Mutations in a nanobody modeled against a Helicobacter RecJ OB domain-containing protein

The target was a RecJ OB domain-containing protein from Helicobacter, of which the sequence used may represent a single domain. Its site comprised a stretch of β-strand, short helical segments and neighboring loops. The binder was a 114-residue nanobody (VHH). All complexes were computed models, and every binding outcome is a prediction rather than a measurement.

Target sequence: MLFKAQSLEVFFSPEFLELYAKGEPYGVGNPTPLFEVCAPLKSWRFLGRTGQHIELILEDHTALLVCKWWFCPPKHHIHFCPPNSLCLVGEFDPFDKELKCLEIKL

Starting nanobody: QVQLVETGGGLVQPGGSLRLSCTASGFSGSINLMTWYRQAPGKQRELVAVIRTDDGYTNYTDSVRGRFTISRDNTKNMVYLQMNSLKPEDTAVYYCNVYSSSSWGQGTQVTVSS

In silico complex, binder last:
């Protein structure tokens, strides 16, 4: 199930965090929710010893959202051009309040 | 504060070559990546090339692959863009950037015209 976030601040609201927690545990029969997030790209960098991973920082007028893209295919690097907007799809990490990016919508 | 200075632009005929240089100063900590972007009149800024500073990994947008080469001076905070086989569609202001900077330099104008 894919949910579209209207703004970045949603992921930091107590109401959202409570609803997300009530949906656990996620797994077989209760899939992890996917979120589509569209916002200006503030910055990005390589992560990991081999540089296989990417950190993207999105920023709109409400908040900053850190997005981690583990094993990001190199073909996507050309889309990371601040301050252009990106639309990312991923899973939410409620502990770090970050997006685990799985896909980019072009 | 981070300062970025781009140089090496100019007017060149199609098929010609230019070498751009970028000096980054005023940063703290290690630089993870260095990039070249370009912006043509009336268009959004686009990524041209990226280099990862630790191991020299490079990537390019498709329209310049095989024609442009990004490189860096390992002993200085300088990055270069060698542009060969230039085409009119390469006409733009070229900007460099580094991960830790939210500022942009003035850029350097490249004009490819017969």
């Amino acid at each position: 199930m894919l949910f579209k976030a209207q703004s970045l601040e949603v992921f930091f609201s107590p109401e959202f965090l409570e609803l997300y927690a009530k949906g656990e545990p996620y797994g077989v029969g209760n899939p992890t929710p996917l979120f589509e997030v569209c916002a200006p790209l503030k910055s990005w960098r390589f992560l990991g010893r081999t540089g296989q991973h990417i950190e993207l920082i999105l920023e709109d007028h409400t908040a900053l959202l850190v997005c981690k893209w583990w094993f990001c295919p190199p073909k996507h690097h050309i889309h990371f051009c601040p301050p252009n907007s990106l639309c990312l799809v991923g899973e939410f990490d409620p502990f770090d309040k970050e997006l685990k990016c799985l896909e980019i919508k072009l | 504060q981070v300062q970025l200075v781009e140089t090496g632009g100019g007017l060149v005929q199609p098929g010609g070559s230019l070498r751009l240089s970028c000096t980054a100063s005023g940063f703290s900590g290690s630089i993870n990546l260095m990039t070249w972007y370009r912006q043509a009149p009336g268009k959004q800024r686009e990524l041209v090339a990226v280099i990862r500073t630790d191991d020299g990994y490079t990537n390019y947008t498709d329209s310049v692959r095989g024609r442009f080469t990004i490189s860096r001076d390992n002993t200085k905070n300088m990055v270069y863009l060698q542009m060969n086989s230039l085409k009119p569609e390469d006409t733009a202001v070229y900007y460099c950037n580094v991960y830790s900077s939210s500022s942009w330099g003035q850029g350097t104008q490249v004009t490819v015209s017969s």

Residues are numbered sequentially along each chain, without an antibody numbering scheme. The target's strand contributed K42, S43, W44, R45 and F46, its helices P74, H77 and I78, and its loops T50, G51, F80, C81, P82 and N84. In the starting model, the binder's CDR1 and CDR3 met the strand, while CDR2 reached the target's W44, F46, T50, G51, P74 and H77. The binder's framework covered the region from I78 to N84. Each candidate was built from and compared with the best design up to that point, termed the reference. All mutations were in the binder.

Candidate 1. L33->E + N59->L altered CDR1, where the leucine lay against target W44, R45 and F46, and CDR2, where the asparagine hydrogen-bonded to the backbone of target P74. With both mutations, predicted binding was about the same, and the starting design remained the reference. E33 lost W44 but stayed against target R45 and F46 and hydrogen-bonded to the F46 backbone. L59 exchanged the P74 bond for contact with target H77, while the binder's N32, R52 and Y57 lost some packing. Gains and losses may have offset each other.

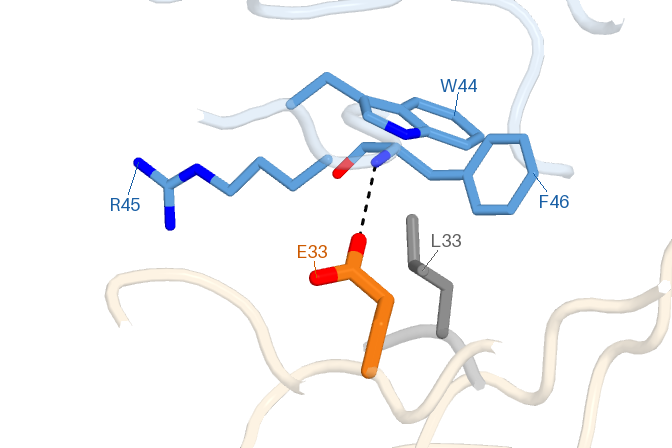
L33->E beside target W44, R45 and F46, with the old side chain in gray, the new one in orange and target residues in blue. Each close-up shows one of several predicted models, with close polar atoms joined by dashes; the discussion ignores those that don't recur across predictions.

Candidate 2. S101->N replaced a CDR3 serine that had no persistent contact with the target. Relative to the reference, the mutation gave a better predicted binder, and this candidate became the new reference. N101 only grazed target K42, and the binder's N32 gained contact with target R45. The longer polar side chain may have shifted the loops favorably, but such light contacts did not fully explain the gain.

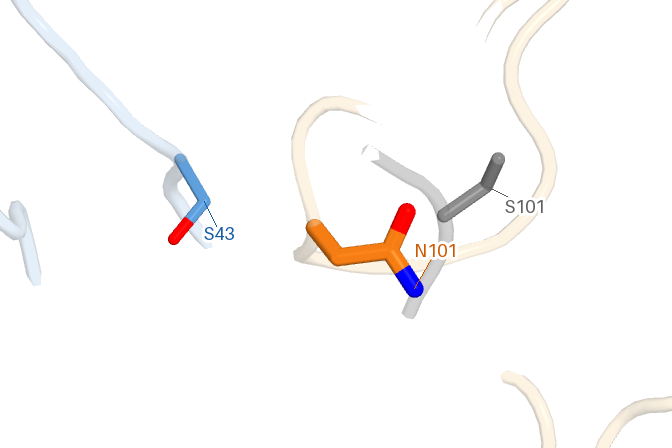
S101->N, shown with target S43.

Candidate 3. D55->Y exchanged a CDR2 aspartate, which made no lasting contact with the target, for a large aromatic residue. As a result, much of the predicted affinity was lost, and the mutation was dropped. The nanobody could no longer be placed reliably on the target, so no new contacts could be assigned. The aspartate may have mattered indirectly, through its charge or the shape it gave CDR2.

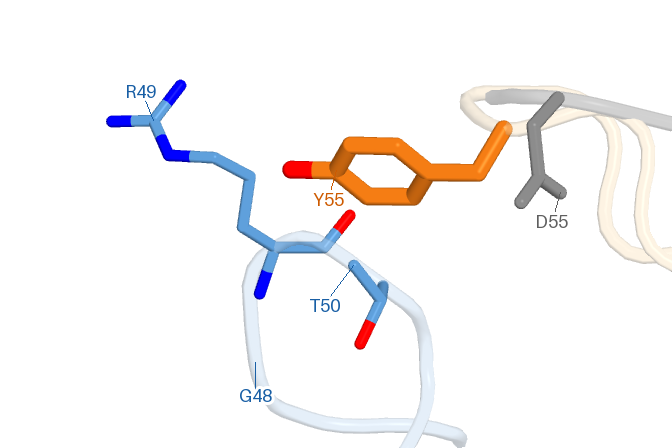
D55->Y near target G48, R49 and T50.

Candidate 4. L33->F + D55->Y combined the same CDR2 mutation with an enlargement of the CDR1 leucine, which in this reference touched target W44 and F46. Computed affinity fell steeply, and the pair was not retained. The binding geometry was again uncertain. Because D55->Y had produced a comparable loss alone, this candidate revealed little about phenylalanine at position 33.

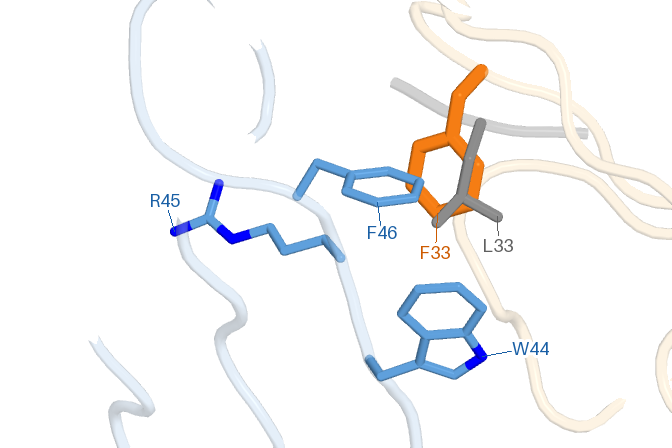
L33->F beside target W44, R45 and F46.

Candidate 5. R52->I + Y57->V placed branched aliphatic residues at two CDR2 positions. The arginine had rested against target F46 and G51 and hydrogen-bonded to the backbones of T50 and G51, and the tyrosine had contacted target F46 and H77. Binding was predicted to be severely compromised, and the reference stood. No dependable arrangement of the complex emerged. Isoleucine cannot donate side-chain hydrogen bonds and valine lacks the reach of tyrosine, so either mutation could have been responsible.

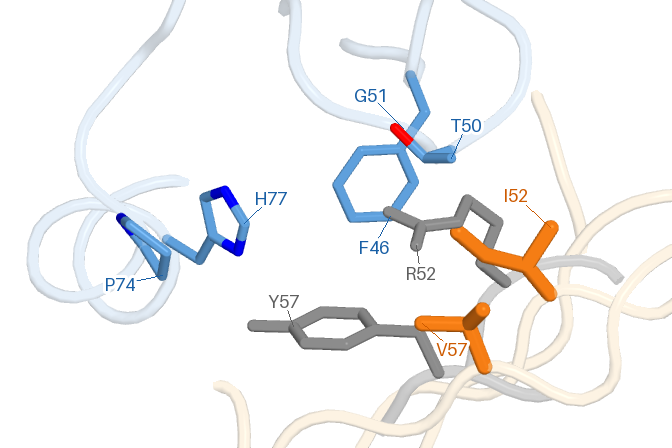
R52->I + Y57->V with target F46, T50, G51, P74 and H77.

Candidate 6. Y99->G removed a CDR3 side chain. In the starting model this tyrosine had touched target W44 and R45 and hydrogen-bonded to R45 and E55, but in the current reference it held no stable contact. The candidate was an approximately equivalent binder by prediction and was not adopted. G99 brushed target W44, the binder's S102 gained contact with target K42, and its N32 lost contact with target R45. The ring was apparently dispensable in this background.

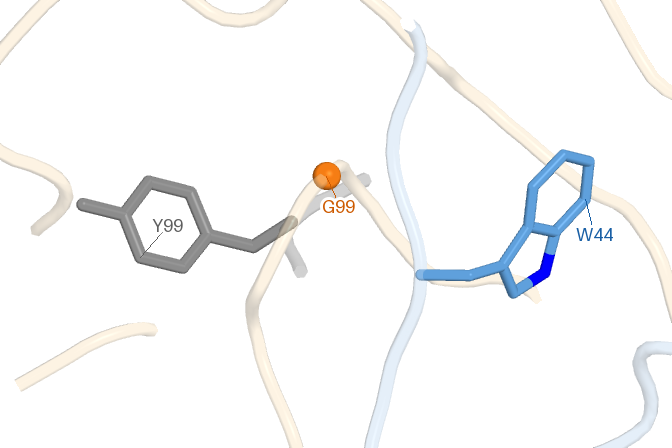
Y99->G beside target W44.

Candidate 7. Y57->S shortened the CDR2 tyrosine that lay against target F46 and H77. Predicted affinity was lost as a result, and the tyrosine was kept. The model did not settle on a trustworthy binding mode. Serine retains a hydroxyl group but has neither the length nor the flat surface of tyrosine, suggesting that the ring supported the interface here.

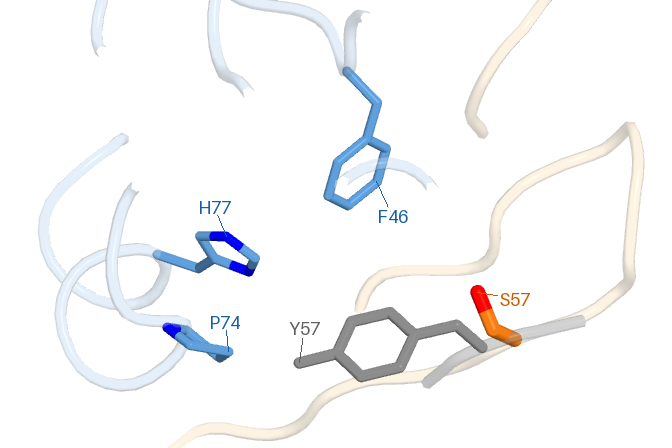
Y57->S with target F46, P74 and H77.

Candidate 8. L33->F + Y99->G enlarged the CDR1 residue touching target W44 and F46 and removed the CDR3 tyrosine that had no stable contact. Computed affinity rose substantially, and this candidate, which also carried N101, became the reference. F33 spanned target W44, R45 and F46, while G99 touched W44 only lightly. The gain came despite lost contacts between binder N32 and target R45, binder V50 and target W44, and binder Y57 and target F46. A phenyl ring suits a patch of aromatic side chains, and glycine may have made room for it. Y99->G alone had been about neutral, but L33->F was never examined alone, so the gain could be assigned only to the pair.

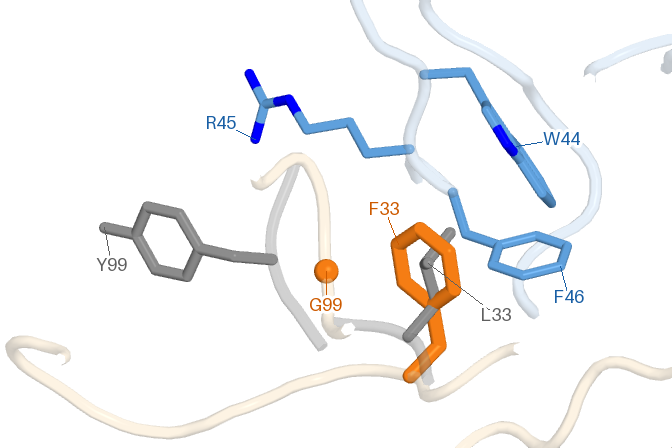
L33->F + Y99->G at target W44, R45 and F46.

Candidate 9. D55->Y was introduced into the new reference, in which the CDR2 aspartate made glancing contact with target T50. Binding was predicted to be impaired, and the mutation was set aside. Y55 lay against T50 and the binder's Y57 regained target F46, but the binder's R52 lost its hydrogen bond to the T50 backbone. The added packing seemingly did not compensate. As in candidate 3, tyrosine may have disturbed the way CDR2 met the target.

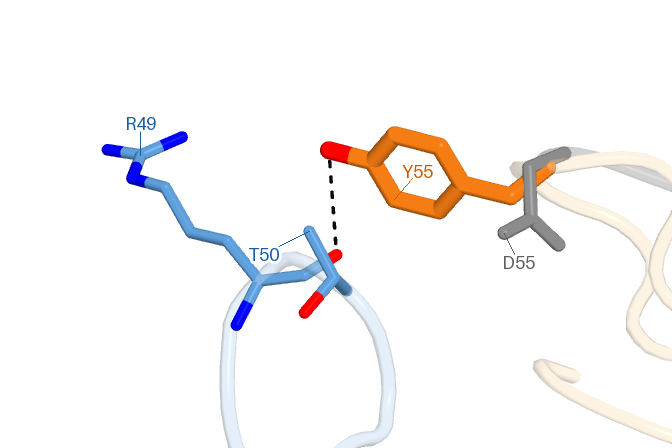
D55->Y near target R49 and T50.

Candidate 10. F33->K put a flexible, positively charged side chain in place of the CDR1 ring covering target W44, R45 and F46. Relative to the reference, the predicted binder was about as good, and F33 was retained. K33 contacted W44 and F46 and hydrogen-bonded to the W44 backbone, and the binder's V50 regained W44. Lysine's methylene chain can lie along aromatic rings while its amine finds a polar partner, which may explain why a ring was not required here.

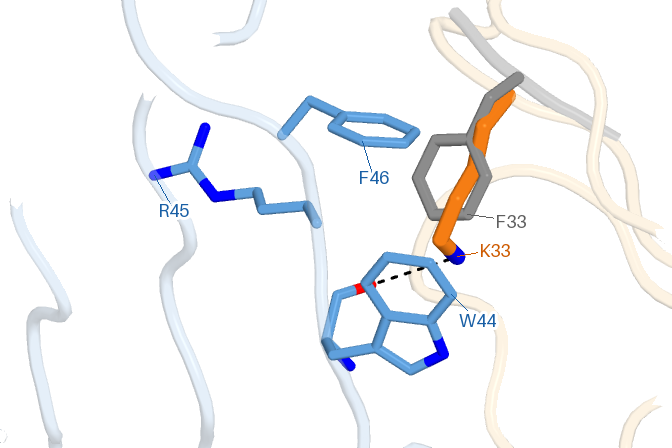
F33->K beside target W44, R45 and F46.

Candidate 11. G99->E added an acidic side chain at the CDR3 glycine that skimmed target W44. The mutation cost predicted affinity and was not carried forward. E99 made only marginal contact with target W44 and R45, with no salt bridge to the arginine evident. Size alone was a doubtful explanation, since tyrosine and glycine had been interchangeable in an earlier background. An unpaired charge near W44, or crowding specific to the F33 background, may have been unfavorable.

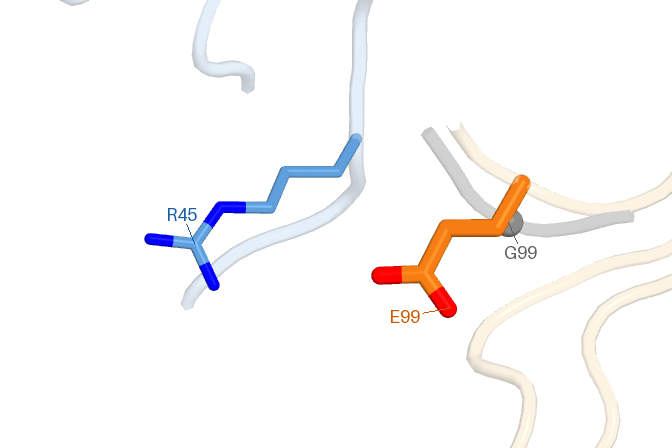
G99->E near target R45.

Candidate 12. Y57->R replaced the CDR2 tyrosine, which in this reference contacted target H77. Modeled affinity dropped sharply, and the reference was unchanged. R57 hydrogen-bonded to the backbone of target T50 instead of resting on H77, and the binder's framework R45 lost contact with target C81. Together with the serine result, this suggested that ring packing against H77 mattered more than polar capacity at this position.

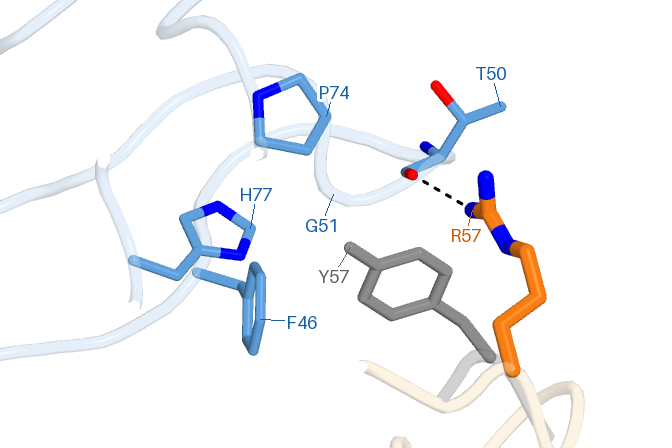
Y57->R with target F46, T50, G51, P74 and H77.

Candidate 13. T35->N altered a CDR1 threonine that lightly touched target W44. Binding was expected to be greatly weakened, and the mutation was discarded. The nanobody's position on the target became unreliable. So slight a contact did not account for the loss, although a longer, more polar amide might fit poorly beside the tryptophan or unsettle the binder's own strand.

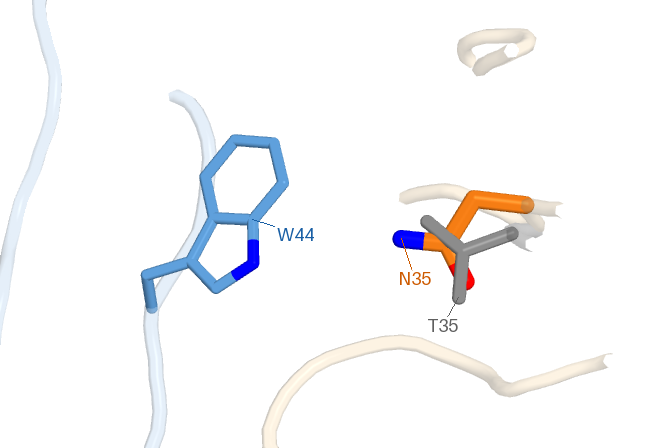
T35->N beside target W44.

Candidate 14. F33->L + N59->P restored the original leucine in place of the ring on target W44, R45 and F46, and replaced the CDR2 asparagine bonded to the backbone of target P74. The candidate was a far poorer predicted binder than the reference and was not kept. L33 touched the same strand residues, whereas P59 lost the P74 bond and only grazed target H77. The binder's V50 regained target W44, and its R52 bonded to the target G51 backbone. Losing the P74 bond had been tolerated in candidate 1, so distortion of the binder's backbone by proline, the smaller residue at position 33, or both were more plausible causes.

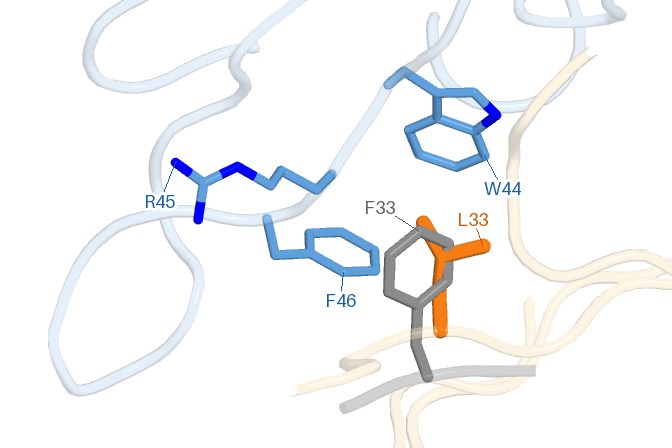
F33->L beside target W44, R45 and F46.

Candidate 15. F33->I + R52->Y changed the CDR1 ring on target W44, R45 and F46, along with the CDR2 arginine that contacted target F46 and G51 and bonded to the T50 backbone. A large amount of predicted affinity was lost, and neither mutation was retained. No credible placement of the nanobody was obtained. Tyrosine probably could not reproduce the arginine's bonding to the loop, and β-branched isoleucine may have fitted the strand poorly, but the effects were not separable.

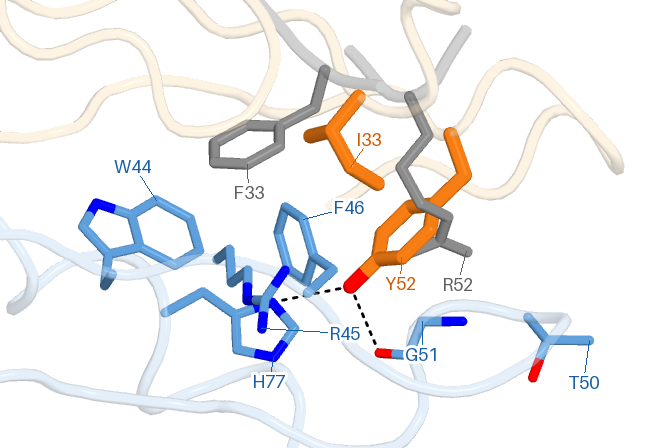
F33->I + R52->Y with target W44, R45, F46, T50, G51 and H77.

Candidate 16. R52->D + S100->G reversed the charge of the CDR2 arginine at target F46, T50 and G51, and trimmed a CDR3 serine in light contact with target S43, W44 and R45. Computed affinity fell markedly, and the reference was kept. D52 only skimmed F46 and G51, without the T50 bond, and the binder's Q44 lost target N84. G100 formed a backbone-to-backbone hydrogen bond with target W44, the binder's S102 bonded to the target K42 backbone, and its Y57 regained target F46. These additions may have been outweighed by loss of the long, hydrogen-donating arginine, although neither mutation was tested alone.

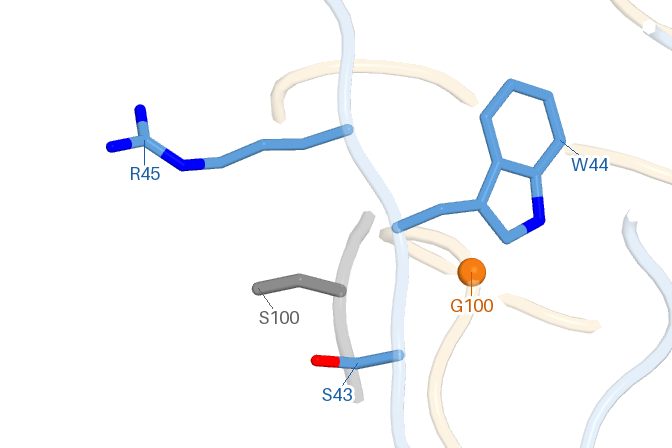
S100->G beside target S43, W44 and R45.

The best design overall was candidate 8, which differed from the start by L33->F + Y99->G + S101->N. It was predicted to bind far better than the starting nanobody, although its modeled interface was only moderately certain.

Final nanobody: QVQLVETGGGLVQPGGSLRLSCTASGFSGSINFMTWYRQAPGKQRELVAVIRTDDGYTNYTDSVRGRFTISRDNTKNMVYLQMNSLKPEDTAVYYCNVGSNSSWGQGTQVTVSS

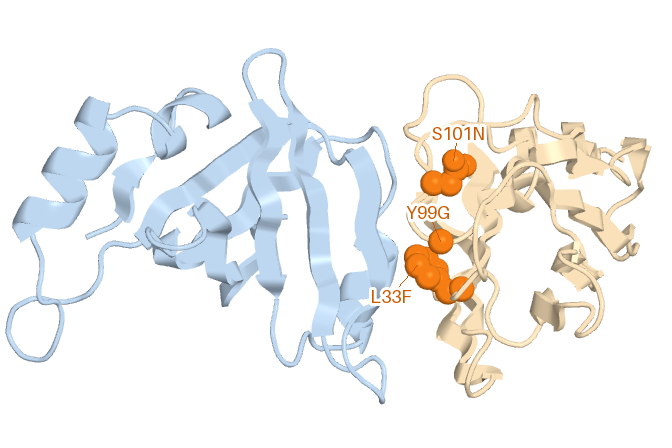
The whole final complex, with the target in pale blue, the binder in pale orange and the side chains that differ from the start as orange spheres.

The predictions favored a binder that covered the target's W44, R45 and F46 with a large side chain at position 33, either phenylalanine or lysine, paired with glycine at 99 and with asparagine at 101. In CDR2 they favored arginine at 52, reaching across target F46 and G51 to the T50 backbone, although it was only ever replaced alongside another mutation. They also favored a tyrosine ring at 57 against target H77. Binder V50 lay on target F46, and binder N59 bonded to the target P74 backbone, a bond that appeared replaceable.

The framework supplied the rest of the modeled interface and was never varied. Binder Y37 hydrogen-bonded to target W44 and lay against C81 and P82, binder L47 covered target I78, and binder W104 covered target P82. Binder Q44 and R45 met target N84, with the arginine also touching C81. The predictions argued against tyrosine at 55, serine or arginine at 57, asparagine at 35 and glutamate at 99, and less directly against proline at 59 or any of the tested replacements for R52.